Designing a helical minibinder against a Thermofilaceae CBS domain-containing protein

The chemical problem at this site is that greasy and charged side chains sit side by side. Phenylalanine, valine and leucine lie among arginines and glutamates, so a binder has to cover the nonpolar surface without burying charges that lack a partner. The target is a CBS domain-containing protein from Thermofilaceae, possibly just one domain of it. All structures here, and every gain, loss or tie, are computed rather than measured.

Target sequence: MNVKSLTSREPIVVEIGTPLRVAAQIMVKEKIGFLPIVSPSDHRRVLGVISERDFVRAFAQHRGLDDLNVEDVGTMEGLVKIREDEEVSKAAQLMLEHNVRHLIVVDKNDKLVGVVSLRDIVKIEEILEHRSKS

Starting binder, 87 residues: MSEEEEVVERLENIDPEDFKIILELLEQLAEELPLSEEDREFIIKLKKADLVDVRSKKFLKRIYRFVKKILKEEADEIWNFVKERRQ

In silico complex, binder last:
Amino acid sequence: MNVKSLTSREPIVVEIGTPLRVAAQIMVKEKIGFLPIVSPSDHRRVLGVISERDFVRAFAQHRGLDDLNVEDVGTMEGLVKIREDEEVSKAAQLMLEHNVRHLIVVDKNDKLVGVVSLRDIVKIEEILEHRSKS
Amino acid sequence: MSEEEEVVERLENIDPEDFKIILELLEQLAEELPLSEEDREFIIKLKKADLVDVRSKKFLKRIYRFVKKILKEEADEIWNFVKERRQ
């Protein structure tokens, strides 16, 4: 099974320069823990990522939501990406190697296609396991 | 002054609506982790807490310690998941 089959078709994103509070509100409202940070001129060009862990870490470091943008808190370098045509097992391996729970999914032109999470992988593995044991 | 005391002091002054948002994100993150019974009971308390009650220094210290614990455990969870699938 490839990553494309697990990928959400239209990931929720935020533009660089988005206030940190706005990103936090999106995560709560949509019940998601991970947002690609994208270029305002091309929402398929990923510049960084921000996760629930980034907010929790900022909280532990007594950083509030005032006067900060997503790029001040998120990861803007060393992004972990996977091609949509890769196997799901490769996605799991990358998550382990880089200690991340989400990956940016890209096409052959390095453009954002979606996001895949460890939770997505666990769900599909459980479904496949039930079908093979039936 | 310890790092914990500095953080607690700043948390006492954070905008209550921002604090609420951060707590909801903490809860979302914690739901994906293998929590002890004590930590699970704390999350339940946190969900029920009035914003006025969460401003006490005792409560803020408990939240800070919980956050530090959660941040340490994420790598172990991912590793355990991969090990379980390979066995």
């Amino acid at each position: 099974m490839n990553v494309k089959s697990l990928t959400s078709r239209e990931p929720i994103v935020v533009e660089i320069g988005t206030p940190l509070r706005v990103a936090a509100q999106i995560m709560v409202k949509e019940k998601i823990g991970f947002l690609p940070i994208v270029s305002p001129s091309d929402h398929r060009r990923v510049l960084g990522v921000i996760s629930e862990r980034d907010f929790v870490r900022a909280f532990a470091q007594h950083r509030g939501l005032d006067d900060l943008n997503v790029e001040d808190v998120g990861t803007m370098e060393g992004l972990v990406k996977i091609r949509e045509d890769e196997e799901v097992s490769k996605a799991a391996q990358l998550m382990l190697e880089h200690n991340v729970r989400h990956l940016i999914v890209v096409d052959k032109n390095d453009k954002l296609v979606g996001v895949v999470s460890l939770r997505d992988i666990v769900k599909i593995e459980e479904i496949l396991e039930h079908r093979s044991k039936s | 002054m310890s790092e914990e005391e500095e953080v607690v002091e700043r948390l006492e002054n954070i905008d209550p609506e921002d604090f609420k948002i951060i707590l909801e994100l903490l809860e979302q993150l914690a739901e994906e982790l293998p929590l002890s019974e004590e930590d699970r009971e704390f999350i339940i308390k946190l969900k029920k807490a009035d914003l006025v009650d969460v401003r006490s220094k005792k409560f803020l210290k408990r939240i800070y310690r919980f956050v530090k614990k959660i941040l340490k455990e994420e790598a172990d969870e991912i590793w355990n998941f991969v090990k379980e699938r390979r066995q």

At the start, binder helices 2 and 5 lie against target Phe55, Val56 and Phe59. Helix 1 reaches target His62, and helix 6 covers target Leu96, Leu118 and Val122. Each variant is built on the incumbent, the best design so far, and compared with it. Edits are always in the binder, and the residues they contact belong to the target.

1. Arg10Glu/Pro34Gly/Glu74Ile makes the modelled interaction weaker. Position 10, in helix 1, still touches His62 but loses its hydrogen bond, and loop position 74 keeps its packing on Arg53 but loses the salt bridge. Position 34 has no steady contact either way, though glycine could loosen its loop. The three effects cannot be separated.

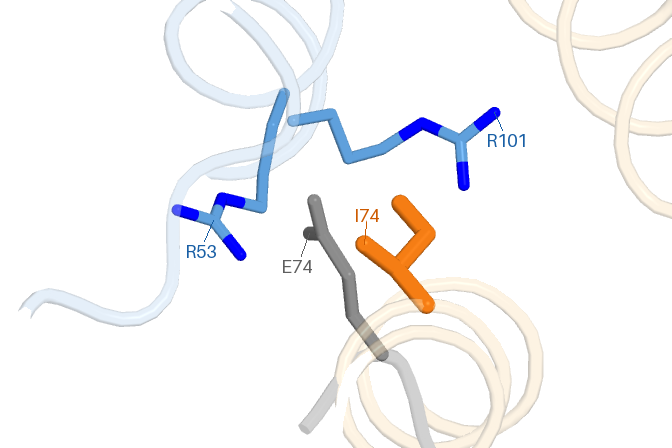
Glu74Ile near target Arg53 and Arg101, with the old side chain gray, the new one orange and target residues blue. The close-ups each come from a single predicted structure, whose polar contacts are dashed; the text goes by what most predictions agree on, which may be fewer bonds.

2. With Arg10Ser, the modelled interaction is essentially unchanged, and the incumbent stays. Serine also touches His62 without hydrogen bonding to it. That bond therefore seems dispensable, and its loss alone is an unlikely explanation for variant 1.

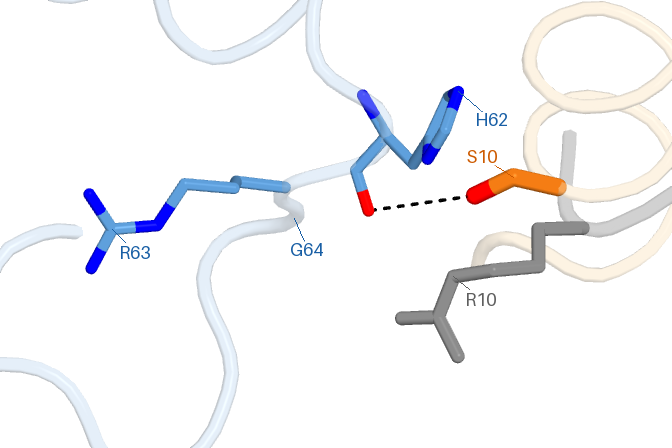
Arg10Ser beside target His62, Arg63 and Gly64.

3. Gln28Lys/Leu71Asn/Phe81Trp leaves the modelled interaction far weaker. Gln28, in helix 2, had hydrogen bonded to Glu52 and the Ile32 backbone, Leu71 in helix 5 had covered Val56 and Arg57, and Phe81 in helix 6 had rested on Val122. The variant cannot be placed reliably on the target, so there are no new contacts to interpret.

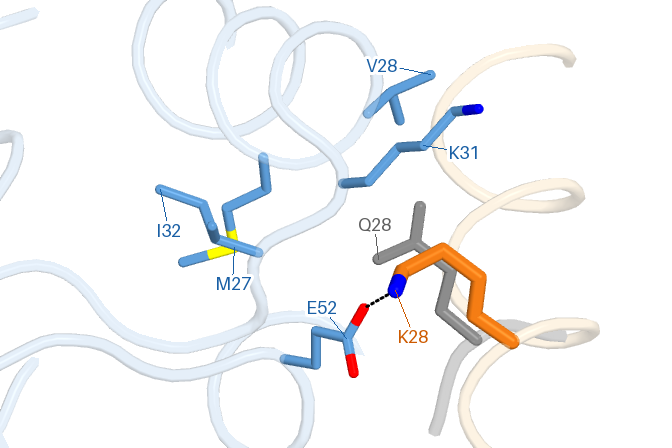
Gln28Lys with target Lys31, Ile32 and Glu52.

4. Gln28Leu alone gives a weaker modelled interaction. Leucine lies against Lys31 and Ile32, but its side chain cannot replace either of glutamine's hydrogen bonds, and some packing by helices 5 and 6 also disappears. This spot probably needs a polar group to satisfy Glu52 and the exposed backbone.

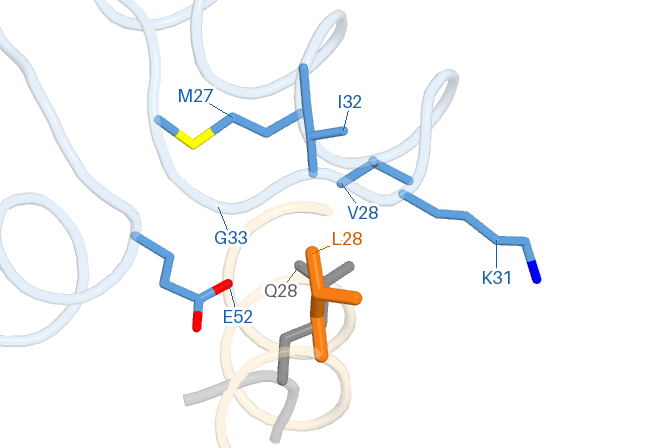
Gln28Leu among target Lys31, Ile32, Gly33 and Glu52.

5. Leu71Lys weakens the modelled interaction. Leucine's contacts with Val56 and Arg57 vanish, and lysine finds no lasting partner. The lost nonpolar packing is a likely cause, perhaps compounded by a positive charge close to Arg53 and Arg57.

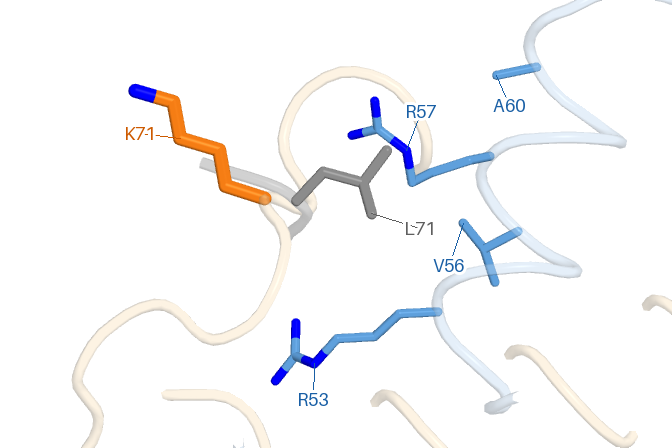
Leu71Lys facing target Arg53, Val56 and Arg57.

6. For Asp18Glu/Glu24Thr/Arg85Leu, the modelled interaction gets weaker. In helix 2, Glu18 gains a hydrogen bond to the Leu65 backbone but gives up the Arg21 salt bridge, which binder Asp15 takes over. Position 24 stays on Val28. In helix 6, Leu85 only grazes Glu125, where arginine had paired with both Glu125 and Glu129. That uncompensated loss is a plausible cause, but it is not isolated.

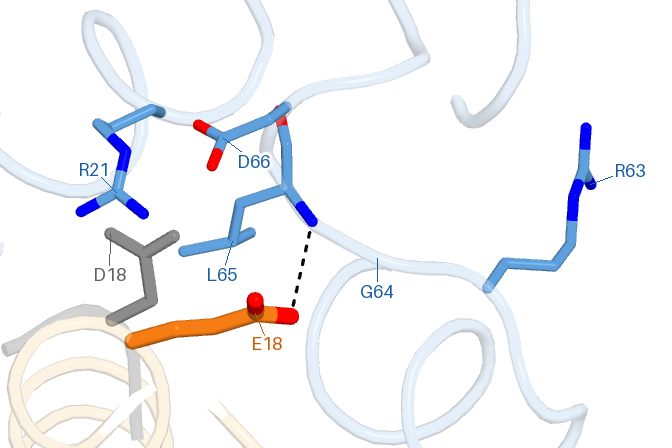
Asp18Glu near target Arg21, Gly64, Leu65 and Asp66.

7. Ile78Val/Trp79Phe leaves the modelled interaction about where it was, and neither edit is kept. Position 78 trades Leu96 for Met95 while holding Arg101 and Leu118, and phenylalanine sits on Leu96 as tryptophan did. Helix 6 seems to tolerate this pair of smaller hydrophobic residues.

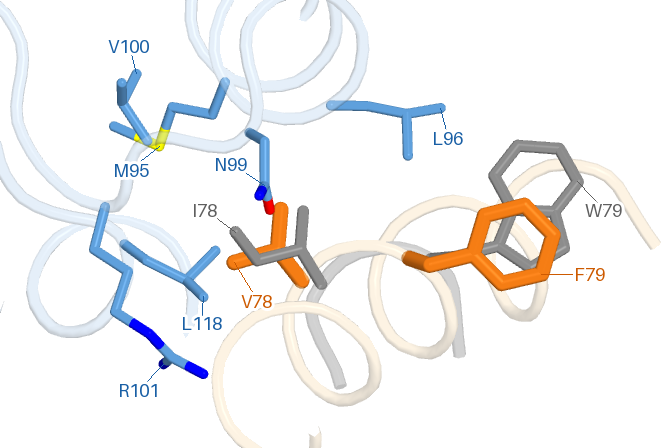
Ile78Val/Trp79Phe against target Met95, Leu96, Arg101 and Leu118.

8. Tyr64Ile makes no real difference to the modelled interaction, so tyrosine stays. This helix 5 side chain only brushed Ala60, and isoleucine makes no regular contact. There was apparently little to lose.

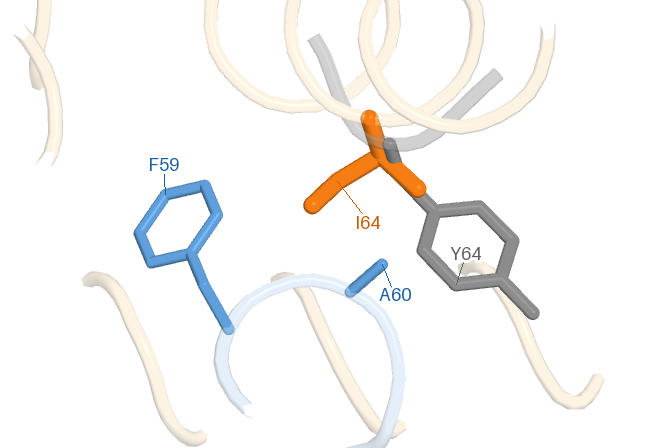
Tyr64Ile near target Phe59 and Ala60.

9. With Phe19Lys, the modelled interaction gets stronger, and this variant becomes the incumbent. Both side chains lie against Phe59, lysine presumably through its methylene groups. Elsewhere, binder Ile14 reaches Gly64, Ile22 reaches Leu65 and Leu25 reaches Glu52, while binder Ile21 and Val67 each drop a contact. Helix 2 may be settling differently, since the contact at position 19 does not explain the gain.

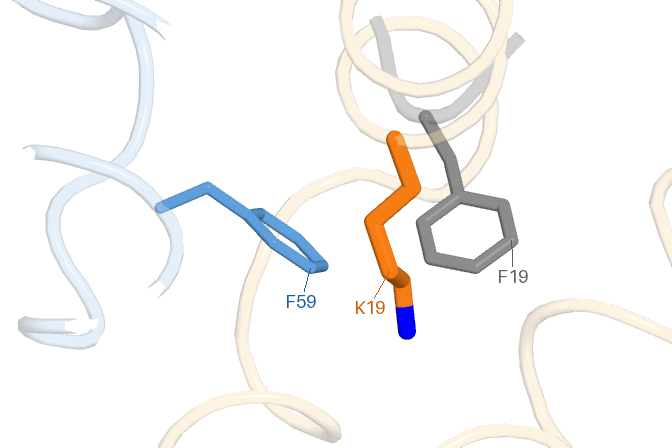
Phe19Lys beside target Phe59.

10. Glu73Met/Trp79Phe strengthens the modelled interaction, and both edits are carried forward. Loop residue Met73 lightly touches Arg53 and Asn99, where glutamate had no steady partner. Phe79 now contacts Ala92, Met95, Leu96 and Leu118, whereas tryptophan reached only Leu96. A better seat in this nonpolar patch could account for the gain, but Phe79 brought none in variant 7, so its context appears to matter.

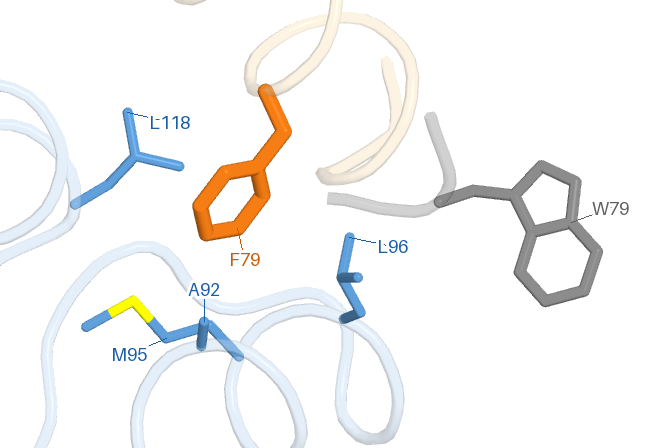
Trp79Phe with target Ala92, Met95, Leu96 and Leu118, the old binder laid onto the new pose.

11. The modelled interaction gets weaker with Gln28His/Leu29Met/Leu71Asp. His28 keeps the Glu52 hydrogen bond and moves its backbone bond from Ile32 to Lys31. Met29 adds Arg53 to leucine's contacts with Glu52 and Val56. Asp71 forms salt bridges with Arg53 and Arg57 but leaves Val56. The new contacts look attractive, yet something in the combination outweighs them.

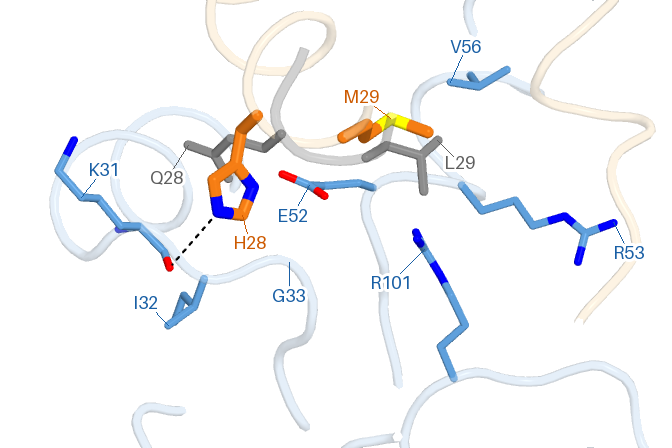
Gln28His/Leu29Met around target Lys31, Ile32, Glu52, Arg53 and Val56.

12. Leu71Asp by itself also yields a weaker modelled interaction. Aspartate keeps the backbone hydrogen bond to Arg53 and pairs with Arg57, but leucine's packing on Arg53 and Val56 is gone. With both charges now tried here, the inference is that nonpolar coverage is worth more than a salt bridge, which must pay for stripping water from its charges. This edit could account for variant 11.

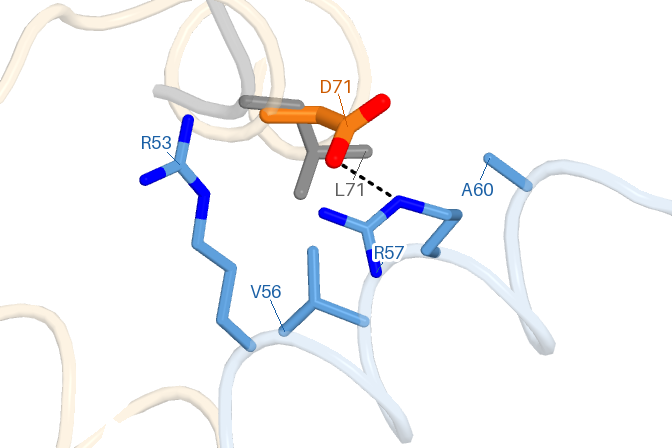
Leu71Asp next to target Arg53, Val56 and Arg57.

13. Asp18Val/Lys72Glu/Glu74Arg makes the modelled interaction much weaker. Val18 keeps Leu65 and removes a negative charge near Asp66, but loses the Arg21 salt bridge. Glu72 drops a faint contact with Arg53, and Arg74 settles on Asn99. The missing bridge and a new cation near an arginine-rich surface are both suspects, though the contacts hardly explain so large a fall.

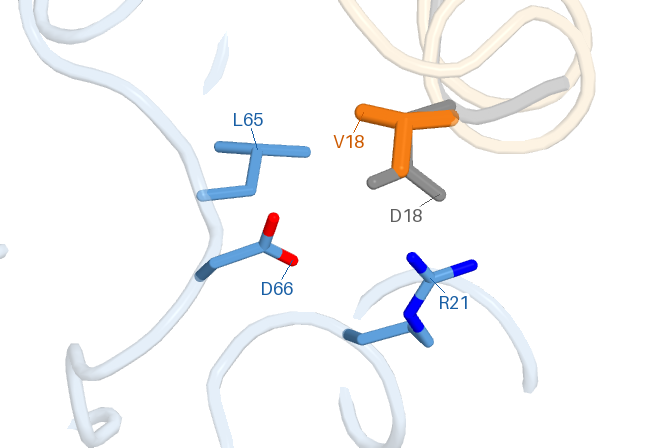
Asp18Val with target Arg21, Leu65 and Asp66.

14. After Val7Ala/Glu32Lys/Met73Asn, the modelled interaction holds level, and the incumbent remains. Ala7 still touches His62, and Asn73 loses only marginal contacts. Loop position 32 switches its salt bridge from Arg119 to Glu52, suggesting that either charge can find a partner there.

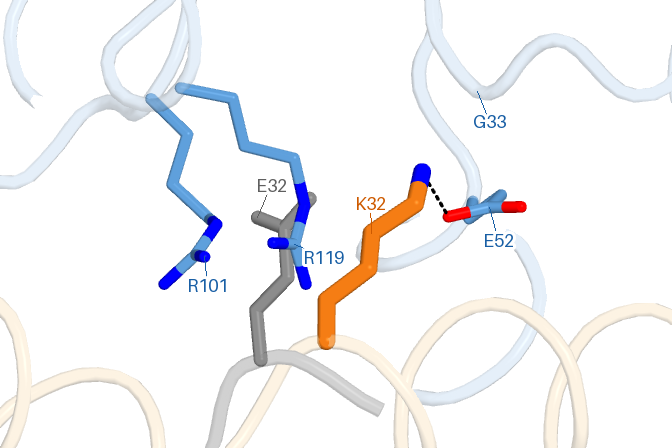
Glu32Lys near target Glu52, Arg101 and Arg119.

15. Gln28His/Val67Met/Val82Leu produces a stronger modelled interaction and becomes the incumbent. His28 hydrogen bonds to Glu52 and the Lys31 backbone, preserving glutamine's polar role while packing on Ile32. In helix 5, Met67 extends from Val56 to Phe59 and Ala60. In helix 6, Leu82 adds Leu118 to Val122, which binder Phe79 now reaches too. Longer side chains plausibly fill both nonpolar patches better, but no single edit can be credited.

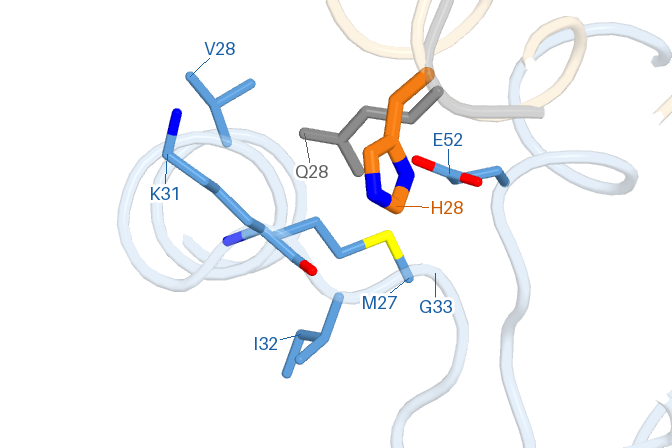
Gln28His among target Lys31, Ile32 and Glu52.

16. Ile70Val/Leu71Asp makes the modelled interaction weaker. Position 70 merely swaps a glancing contact with Val56 for one with Arg101. Asp71 bridges to Arg53 and Arg57 but again abandons Val56, in line with variant 12. Helix 1 also loses several contacts with His62.

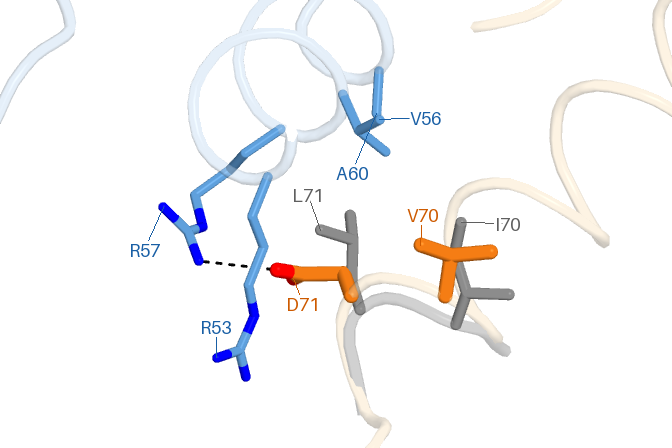
Ile70Val/Leu71Asp by target Arg53, Val56 and Arg57.

17. A weaker modelled interaction follows Lys19Ala/Leu25His/Ala75Tyr. Ala19 no longer reaches Phe59. His25 keeps leucine's neighbors, including Met27, Val28 and Phe55, and adds hydrogen bonds to Glu52 and the Ala24 backbone, but it puts a polar ring in a largely greasy spot. In helix 6, Tyr75 gains Met95 and Leu118 while losing alanine's backbone hydrogen bond to Asn99. Any of these could be responsible.

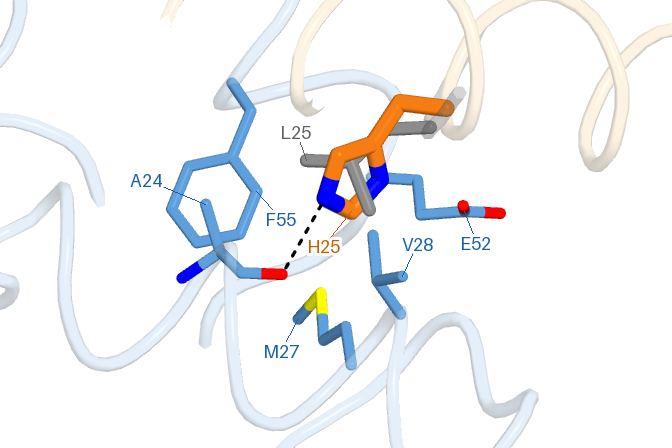
Leu25His against target Ala24, Met27, Val28, Glu52 and Phe55.

18. With Ile22Leu/Glu32Asp/Leu71Asp, the modelled interaction is about the same, and the edits are not kept. Leu22 holds Phe59 but loses Leu65, Asp32 retains the Arg119 salt bridge, and Asp71 again trades Val56 for both arginine bridges. Helix 1 shifts toward Ala60 and Gln61. The other edits may offset aspartate's usual cost, but the contacts do not show how.

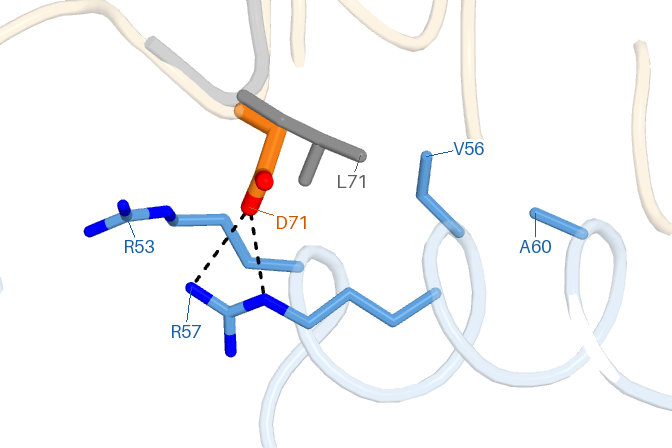
Leu71Asp with target Arg53, Val56, Arg57 and Ala60.

The best design is variant 15, which carries Phe19Lys/Gln28His/Val67Met/Glu73Met/Trp79Phe/Val82Leu. Its modelled interaction is far stronger than the starting binder's, and its interface is predicted with confidence.

Final sequence: MSEEEEVVERLENIDPEDKKIILELLEHLAEELPLSEEDREFIIKLKKADLVDVRSKKFLKRIYRFMKKILKMEADEIFNFLKERRQ

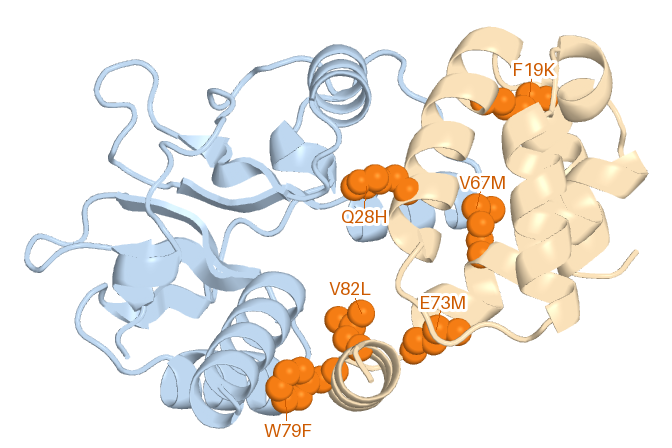
The final complex, with the target pale blue, the binder pale orange and side chains that differ from the start as orange spheres.

The predictions favor a binder that covers two nonpolar patches. Binder Ile22, Leu25, Leu26, Leu29, Met67 and Leu71 cover the one around target Phe55, Val56 and Phe59, while binder Ile78, Phe79 and Leu82 cover the one around target Leu96, Leu118 and Val122. Binder position 28 is best given a hydrogen-bonding side chain, histidine or glutamine, for target Glu52 and the nearby backbone. At position 19, lysine is preferred to phenylalanine. Positions 10 and 64 tolerate the substitutions tried singly, and position 32 appears to accept either charge.

The clearest things to avoid are leucine at 28 and a charge at 71, even one that forms salt bridges. With less certainty, because these edits came only in groups, the predictions also favor keeping binder Asp18 opposite target Arg21, an acid at 74, leucine at 25, alanine at 75, and arginine at the end of helix 6 near target Glu125 and Glu129.